Interviewer: The target is an unannotated protein from Rhodoluna, possibly just one domain of it: MSKPSVLFICVHNAGKSQTAEALMKHLVGDEITVYSAGTGPDEKLAADAVLALAEIGVEVTDQFPKAIDEAILKSVDRVVILGDQAKVESIEGMKAEIETWLIIEPKEMGIQGEQRAAMVRDEILERVEQLAEELLG

The starting binder is an antibody Fv, numbered sequentially along each chain: VH: QITLKESGPTLVKPTQTLTLTCTVSGFSLRYFDVNWIRQPPGKALEWLGVIRVVRGELYNAAFMSRLTITKDNSKNQVVLTMNNMDPVDTATYYCARVMGGASKPVFAYWGQGTLVTVSS VL: DIQMTQSPSSLSASVGDRVTITCKASQDISDELAWYQQKPGKAPKLLIYDASTRYTGVPDRFSGSGYGTDFTFTISSLQPEDIATYFCQQYYSYPLTFGQGTKLEIK

Co-folded model of the target and the binder:
Amino acid sequence: MSKPSVLFICVHNAGKSQTAEALMKHLVGDEITVYSAGTGPDEKLAADAVLALAEIGVEVTDQFPKAIDEAILKSVDRVVILGDQAKVESIEGMKAEIETWLIIEPKEMGIQGEQRAAMVRDEILERVEQLAEELLG
Amino acid sequence: QITLKESGPTLVKPTQTLTLTCTVSGFSLRYFDVNWIRQPPGKALEWLGVIRVVRGELYNAAFMSRLTITKDNSKNQVVLTMNNMDPVDTATYYCARVMGGASKPVFAYWGQGTLVTVSS
Amino acid sequence: DIQMTQSPSSLSASVGDRVTITCKASQDISDELAWYQQKPGKAPKLLIYDASTRYTGVPDRFSGSGYGTDFTFTISSLQPEDIATYFCQQYYSYPLTFGQGTKLEIK
């Protein structure tokens, strides 16, 4: 049977989409092919996202910010934008429709400090867990 | 500090049901799977199964007809139930956690193990 | 199921010797092989994963190599505390399977 695949996208590919990639790999390993990318990638991972994952025992290895690869965008079974700021145009021949997860923005709610990254991590975890169940179902 | 500890009976009669409890600390069953592995005296380790965060239980086919693994996240407990025990099931039973994520099911964290003897 | 065959089943060596243990998989498992040390009455300890990567805190004298079906575990200079049984484990596919072990003794 073919292995399911997903591409997670945000603007910088430093925080939210990297968190989604790390969490899905942690939960289901190689049973799902997991990619992430950014519409304007940063130079390095967001330190607060990495620390929030480490807090629950999830290490990020071999992940880095990168631009969207059009071959990947075209071929994956699911394409998920995290947040409402990354804009991705559909391209001809894509298998998936583009989905959007509106992820909590604690900073916009006036929340500060380390709990912001943990709140974002936890919401992404719930959505990633549900998506993994659907894909492997 | 990550710990796992097996508890339950050490002597079971043939045909009886074995129930073992693994109590975990230093990590959450919300985020990590727990495996059961046994070792008959002087023999190789045998992987029995895993209870996962995603999709629940996966069992070794050799045991699946009489094996049940359950968990209670709030109690930090994973329970192994094995029906119809036979003397060949005499082994040390371990619960174990992988070192990282599900992509590398290599076991860095083991309980101390509990020897279960099946004898009349 | 993927069978893991170790050789030798036992060996004796002197302190300071180079020790080599092999593990053969019944099919291609890429580099998805781990090595464990187990002392009597204790749970296994992870030494090597991904065929050649040492787990945290494992001394440099322990190493592994191989890819596909043939794998080697080496202790470069045997120490007295290395008396144990050593097992390989594949994690390429379920069910996870282990080698029968190699018992290492100091002569």

Where do they meet?

Designer: All structures and binding changes here come from computation, not measurement. The heavy-chain loops lie across target helices and adjoining loops. In CDR-H1, Tyr31 and Phe32 cover target His26, Ile56, Gly57 and Leu125. In CDR-H2, Val53 and Val54 meet a hydrophobic patch around target Leu27, while Arg55 pairs with target Glu31. In CDR-H3, Ala102 and Ser103 sit along target His26, Val28 and Gly29.

Interviewer: The first trial is light-chain E32N, in CDR-L1. What happens?

Designer: It is expected to help, and joins the parent sequence, the best design so far. Neither the glutamate nor the asparagine keeps a steady hold on the target. Removing a negative charge near an acidic surface may ease repulsion, but the contacts don't explain the gain.

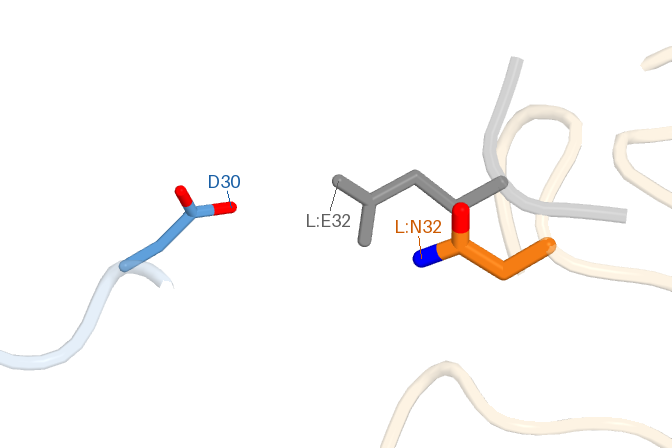
Light-chain E32N is shown with the old side chain in gray, the new in orange and target Asp30 in blue. Here and below, any dashes link polar atoms that lie close in one sampled model; some don't hold up in repeat predictions, and the text doesn't count them.

Interviewer: What about heavy-chain V53H, V54K and G101T?

Designer: They bring a large predicted loss, so the parent sequence stays. Both valines rest against target Leu27, with Val54 also reaching Val28, Ala132 and Glu133, while Gly101 in CDR-H3 grazes target His26. The variant cannot be placed reliably. Larger, polar side chains probably suit that patch poorly, though no single replacement can be blamed.

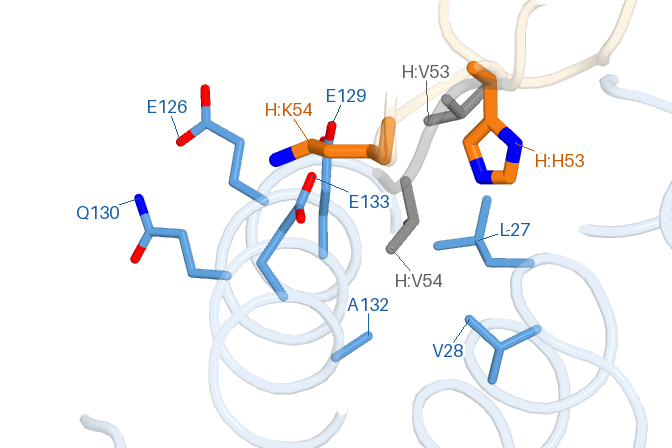
Heavy-chain V53H and V54K are overlaid on the earlier pose, near target Leu27, Val28, Ala132 and Glu133.

Interviewer: How do heavy-chain R30F, R55I and S103Y fare?

Designer: The variant is far inferior by the score. In CDR-H1, Arg30 lies against target Leu125 and forms a salt bridge with Glu129, which phenylalanine only brushes. Ile55 keeps target Leu136 but cannot pair with Glu31. Tyr103 trades target Gly29 for Leu27, Val28 and a backbone hydrogen bond with Lys25. Heavy-chain Arg52 picks up target Glu31 and Leu27, while heavy-chain Ala102 lets go of His26 and Val28. The new contacts apparently fail to repay the lost ones.

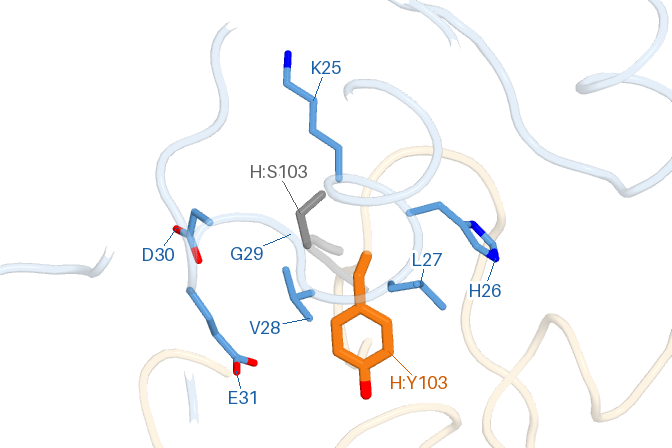
Heavy-chain S103Y appears beside the target stretch from Lys25 to Glu31.

Interviewer: And heavy-chain F32Y, V54I, R55G and E57P?

Designer: Together they are predicted to impair binding severely. Glycine removes the side chain that reaches target Glu31 and Leu136, and the replacements at 32 and 54 add bulk where the binder already meets the target. Glu57, in CDR-H2, has no lasting contact to lose. With no dependable model of this complex, the cause stays uncertain.

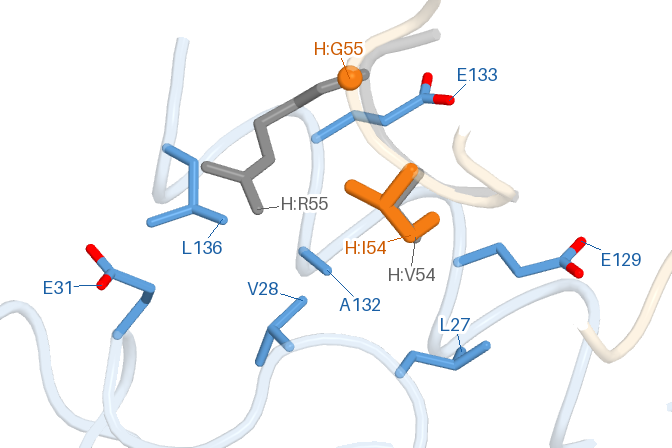
Heavy-chain V54I and R55G are shown with target Leu27, Val28, Glu31, Glu133 and Leu136.

Interviewer: What comes of heavy-chain F32W and A102G with light-chain Y92D?

Designer: A predicted gain, and all three enter the parent sequence. Trp32 keeps phenylalanine's contacts with target His26 and Gly57 and adds a hydrogen bond to the Ile56 backbone, which its ring NH makes possible. Gly102 gives up alanine's backbone bond with target His26 and its contact with Val28. Heavy-chain Val53 gains target Glu129, and heavy-chain Ser103 loosens from Gly29. Light-chain position 92, in CDR-L3, makes no steady contact either way. Tryptophan is a plausible contributor, but this trial doesn't isolate it.

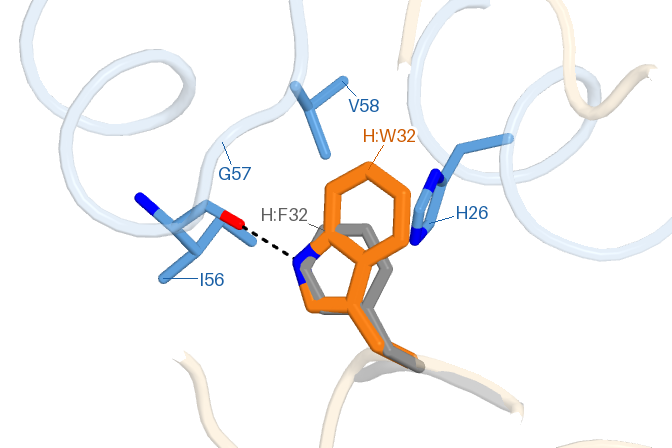
Heavy-chain F32W is shown with target His26, Ile56, Gly57 and Val58.

Interviewer: What does heavy-chain Y31R do alone?

Designer: It is expected to hurt badly. In the parent sequence, Tyr31 lays its ring against target Ile56 and Leu125, hydrogen-bonds to Asp122, and reaches His26 through its backbone. The arginine variant has no trustworthy placement. Although an acidic partner is nearby, a flexible, charged chain seems a poor substitute for that ring.

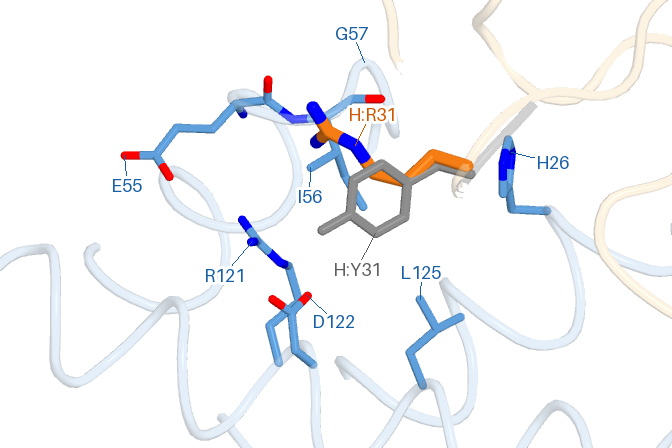
Heavy-chain Y31R is overlaid on the earlier pose, among target His26, Ile56, Asp122 and Leu125.

Interviewer: Take heavy-chain Y31I, W32Q and R55K. What is the result?

Designer: A large predicted loss. Ile31 retains target His26 and Leu125 but loses Ile56 and Asp122. Gln32 hydrogen-bonds to target His26, giving up tryptophan's packing and its bond to Ile56. Elsewhere, heavy-chain Gly102 gains a backbone bond with target His26, and heavy-chain Val54 loses Glu129. Lys55 preserves arginine's contacts, so the missing aromatic rings are the likelier cause.

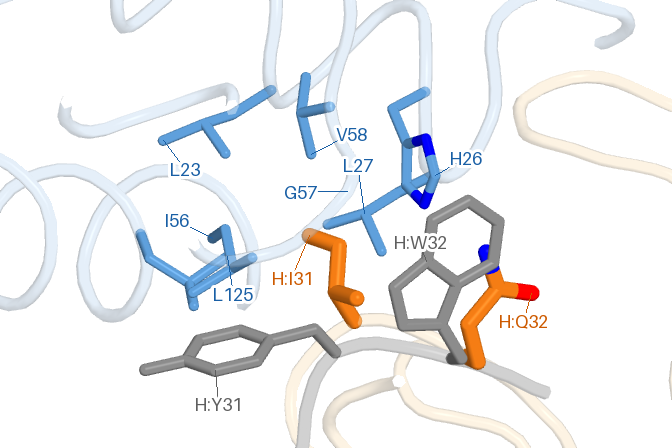
Heavy-chain Y31I and W32Q appear with target His26, Ile56, Gly57 and Leu125.

Interviewer: How about heavy-chain Y31F, W32E, R55K and S103E?

Designer: That set is far inferior by the score, and its binding position is unresolved. Phe31 lacks the hydroxyl suited to target Asp122, and Glu32 lacks the ring that covers target His26 and Gly57. Ser103 only skims the target from Lys25 to Gly29. Adding two glutamates near an acidic site may compound the damage.

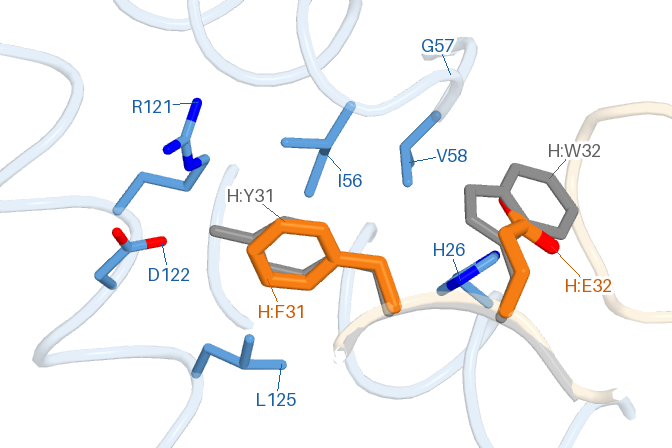
Heavy-chain Y31F and W32E are overlaid on the earlier pose, with target His26, Ile56, Gly57 and Asp122.

Interviewer: And heavy-chain Y31W, V53L and G102P?

Designer: They are predicted to impair binding greatly, and no convincing complex emerges. Trp31 and Leu53 may be too large for the spaces beside target Leu125 and Leu27. Proline also restricts a backbone that passes close to target Lys25 and Gly29. Any of these could be responsible.

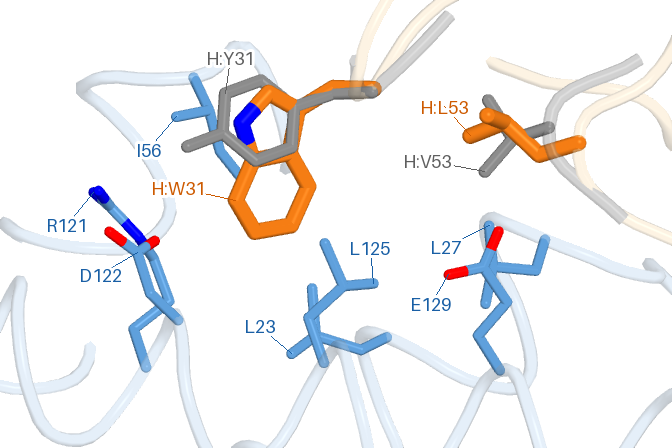
Heavy-chain Y31W and V53L are shown with target Leu27, Ile56, Leu125 and Glu129.

Interviewer: What happens with heavy-chain V53R by itself?

Designer: It is expected to hurt a great deal. Valine fits against target Leu27 and Glu129. Arginine could in principle pair with that glutamate, but the variant finds no reliable pose. Along with the histidine and leucine variants, this suggests there is room only for something compact.

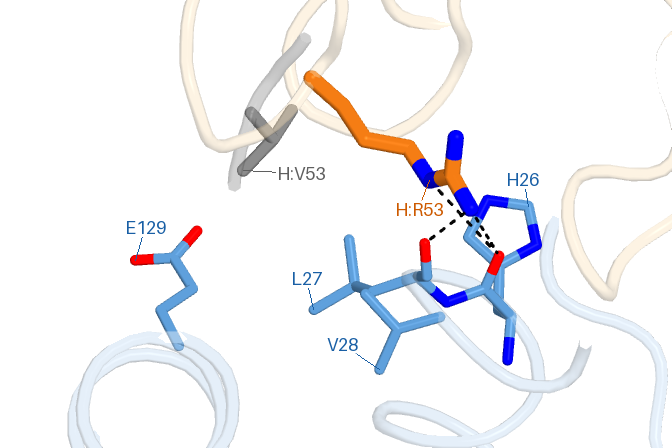
Heavy-chain V53R appears with target His26, Leu27, Val28 and Glu129.

Interviewer: How does heavy-chain R30W compare?

Designer: It is inferior by the score, so the parent sequence is kept. Arginine's contact with target Leu125 and salt bridge to Glu129 give way to glancing touches of both. Phenylalanine loses the same salt bridge, so this position seems to favor a long, positive side chain over an aromatic one.

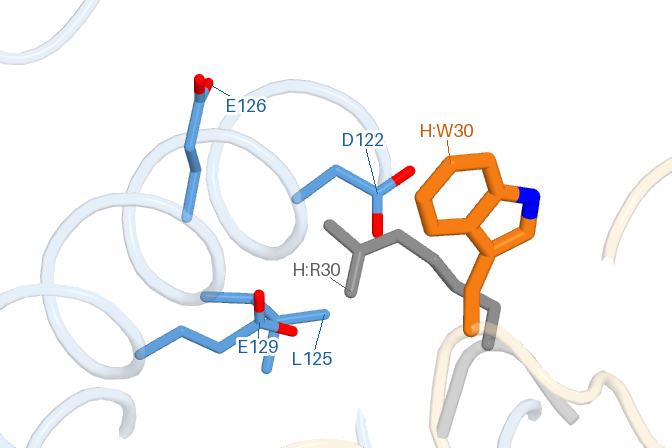
Heavy-chain R30W is shown with target Asp122, Leu125, Glu126 and Glu129.

Interviewer: What of heavy-chain Y31R, V54N, R55F and S103Q?

Designer: The predicted loss is large, and the new contacts cannot be read with confidence. Y31R is already expected to hurt alone. In addition, Asn54 puts a polar group where valine meets target Leu27 and Val28, and Phe55 cannot pair with target Glu31. Their effects, and that of Gln103, can't be separated.

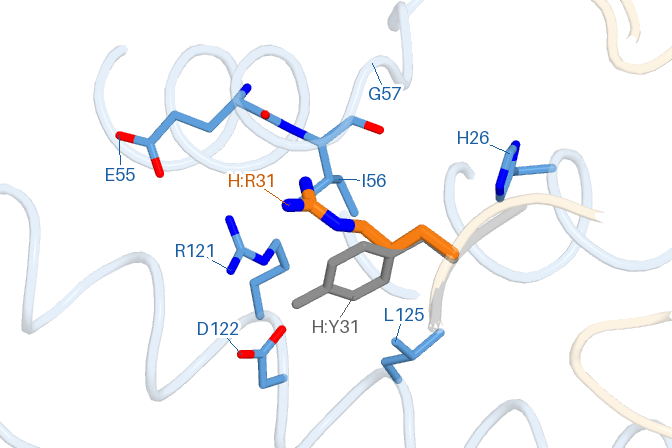
Heavy-chain Y31R from this combination is overlaid on the earlier pose, near target Ile56, Arg121, Asp122 and Leu125.

Interviewer: What follows from heavy-chain E57P and M99I with light-chain Y55F and Y94T?

Designer: They are predicted to improve binding, and all four pass into the parent sequence. They sit in CDR-H2, CDR-H3, CDR-L2 and CDR-L3 respectively, and none consistently touches the target before or after. The contacts offer no explanation, though an effect on loop shape is possible. E57P also appears in an earlier losing set, a reminder that a group's outcome isn't a verdict on each member.

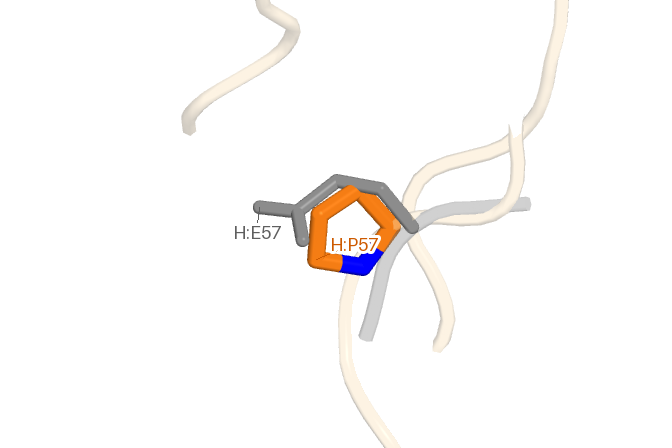
Heavy-chain E57P is shown with no target residue near enough to draw.

Interviewer: And heavy-chain V53P?

Designer: It is far inferior by the score. Proline keeps target Leu27 but loses Glu129, and neighboring heavy-chain Val54 comes away from target Ala132 and Glu133. Heavy-chain Tyr31 also loses a hydrogen bond that the parent sequence makes to target Arg121, although heavy-chain Arg30 gains a salt bridge with Glu126. Small size is apparently not enough, as proline probably distorts the loop.

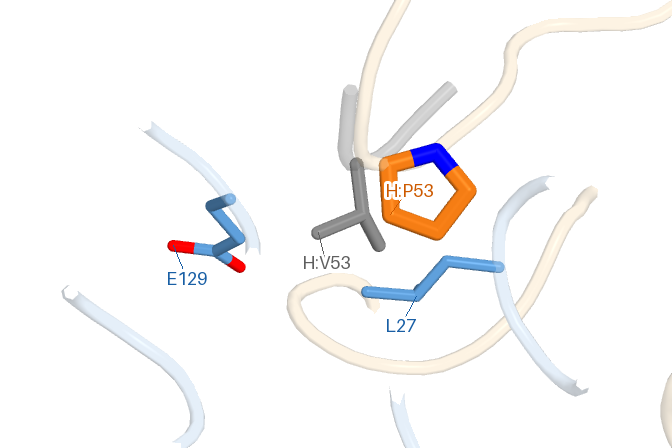
Heavy-chain V53P appears with target Leu27 and Glu129.

Interviewer: What does heavy-chain G101Y do?

Designer: It is predicted to impair binding sharply and is not kept. Glycine lightly touches target His26, whereas tyrosine brushes Glu59 and Thr61 without gaining a firm contact. The loop may need glycine's small size or flexibility, but these faint contacts don't settle it.

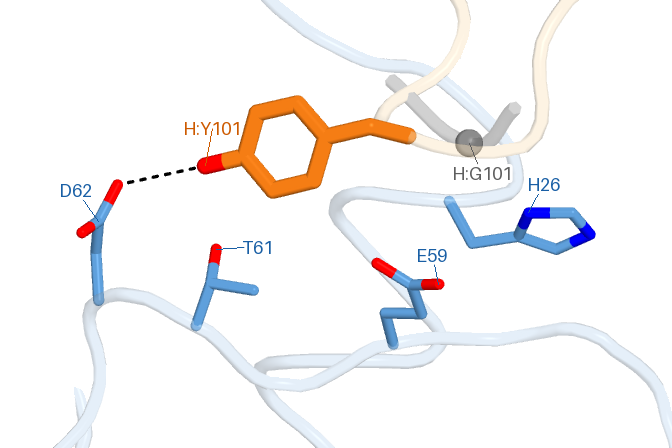
Heavy-chain G101Y is shown with target His26, Glu59, Thr61 and Asp62.

Interviewer: Which design comes out best overall?

Designer: The one carrying heavy-chain F32W, E57P, M99I and A102G with light-chain E32N, Y55F, Y92D and Y94T. It shows a large predicted gain over the start, and its interface is modelled with confidence.

Its sequence is: VH: QITLKESGPTLVKPTQTLTLTCTVSGFSLRYWDVNWIRQPPGKALEWLGVIRVVRGPLYNAAFMSRLTITKDNSKNQVVLTMNNMDPVDTATYYCARVIGGGSKPVFAYWGQGTLVTVSS VL: DIQMTQSPSSLSASVGDRVTITCKASQDISDNLAWYQQKPGKAPKLLIYDASTRFTGVPDRFSGSGYGTDFTFTISSLQPEDIATYFCQQYDSTPLTFGQGTKLEIK

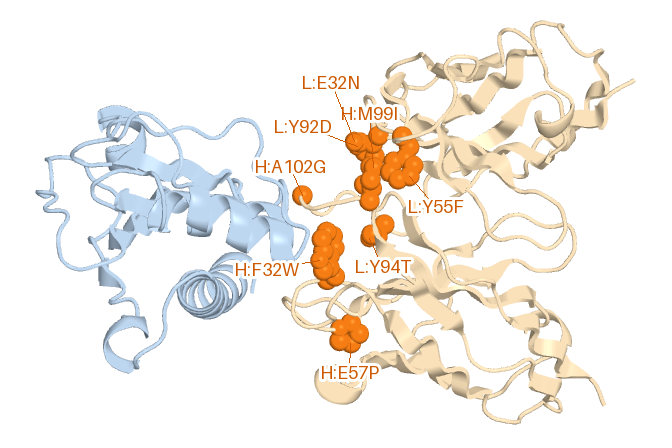
The whole final complex has the target in pale blue, the binder in pale orange and the side chains that differ from the start as orange spheres.

Interviewer: So what does this target want from a binder?

Designer: The predictions favor a heavy-chain interface with an aromatic pair, two compact hydrophobic residues and flanking positive charges. Tyr31 covers target Ile56 and Leu125 and hydrogen-bonds to His26, Arg121 and Asp122. Trp32 covers target His26 and Gly57 and bonds to the Ile56 backbone. Val53 and Val54 fit the patch around target Leu27. Arg30 and Arg55 pair with target Glu129 and Glu31, and lysine can make the same contacts at 55, though it appears only in losing sets. In CDR-H3, small residues are favored, with Gly101 retained and Gly102 and Ser103 bonding to the target backbone at Lys25 and Leu27.

On the heavy chain, the predictions disfavor arginine at 31 or 53, proline at 53, tryptophan at 30 and tyrosine at 101. Less directly, they argue against polar residues at 54, removing the ring at 32 or losing the charge at 55. Every predicted gain leaves heavy-chain 30, 31 and 53 to 55 intact, and includes replacements in the surrounding loops that make no steady target contact.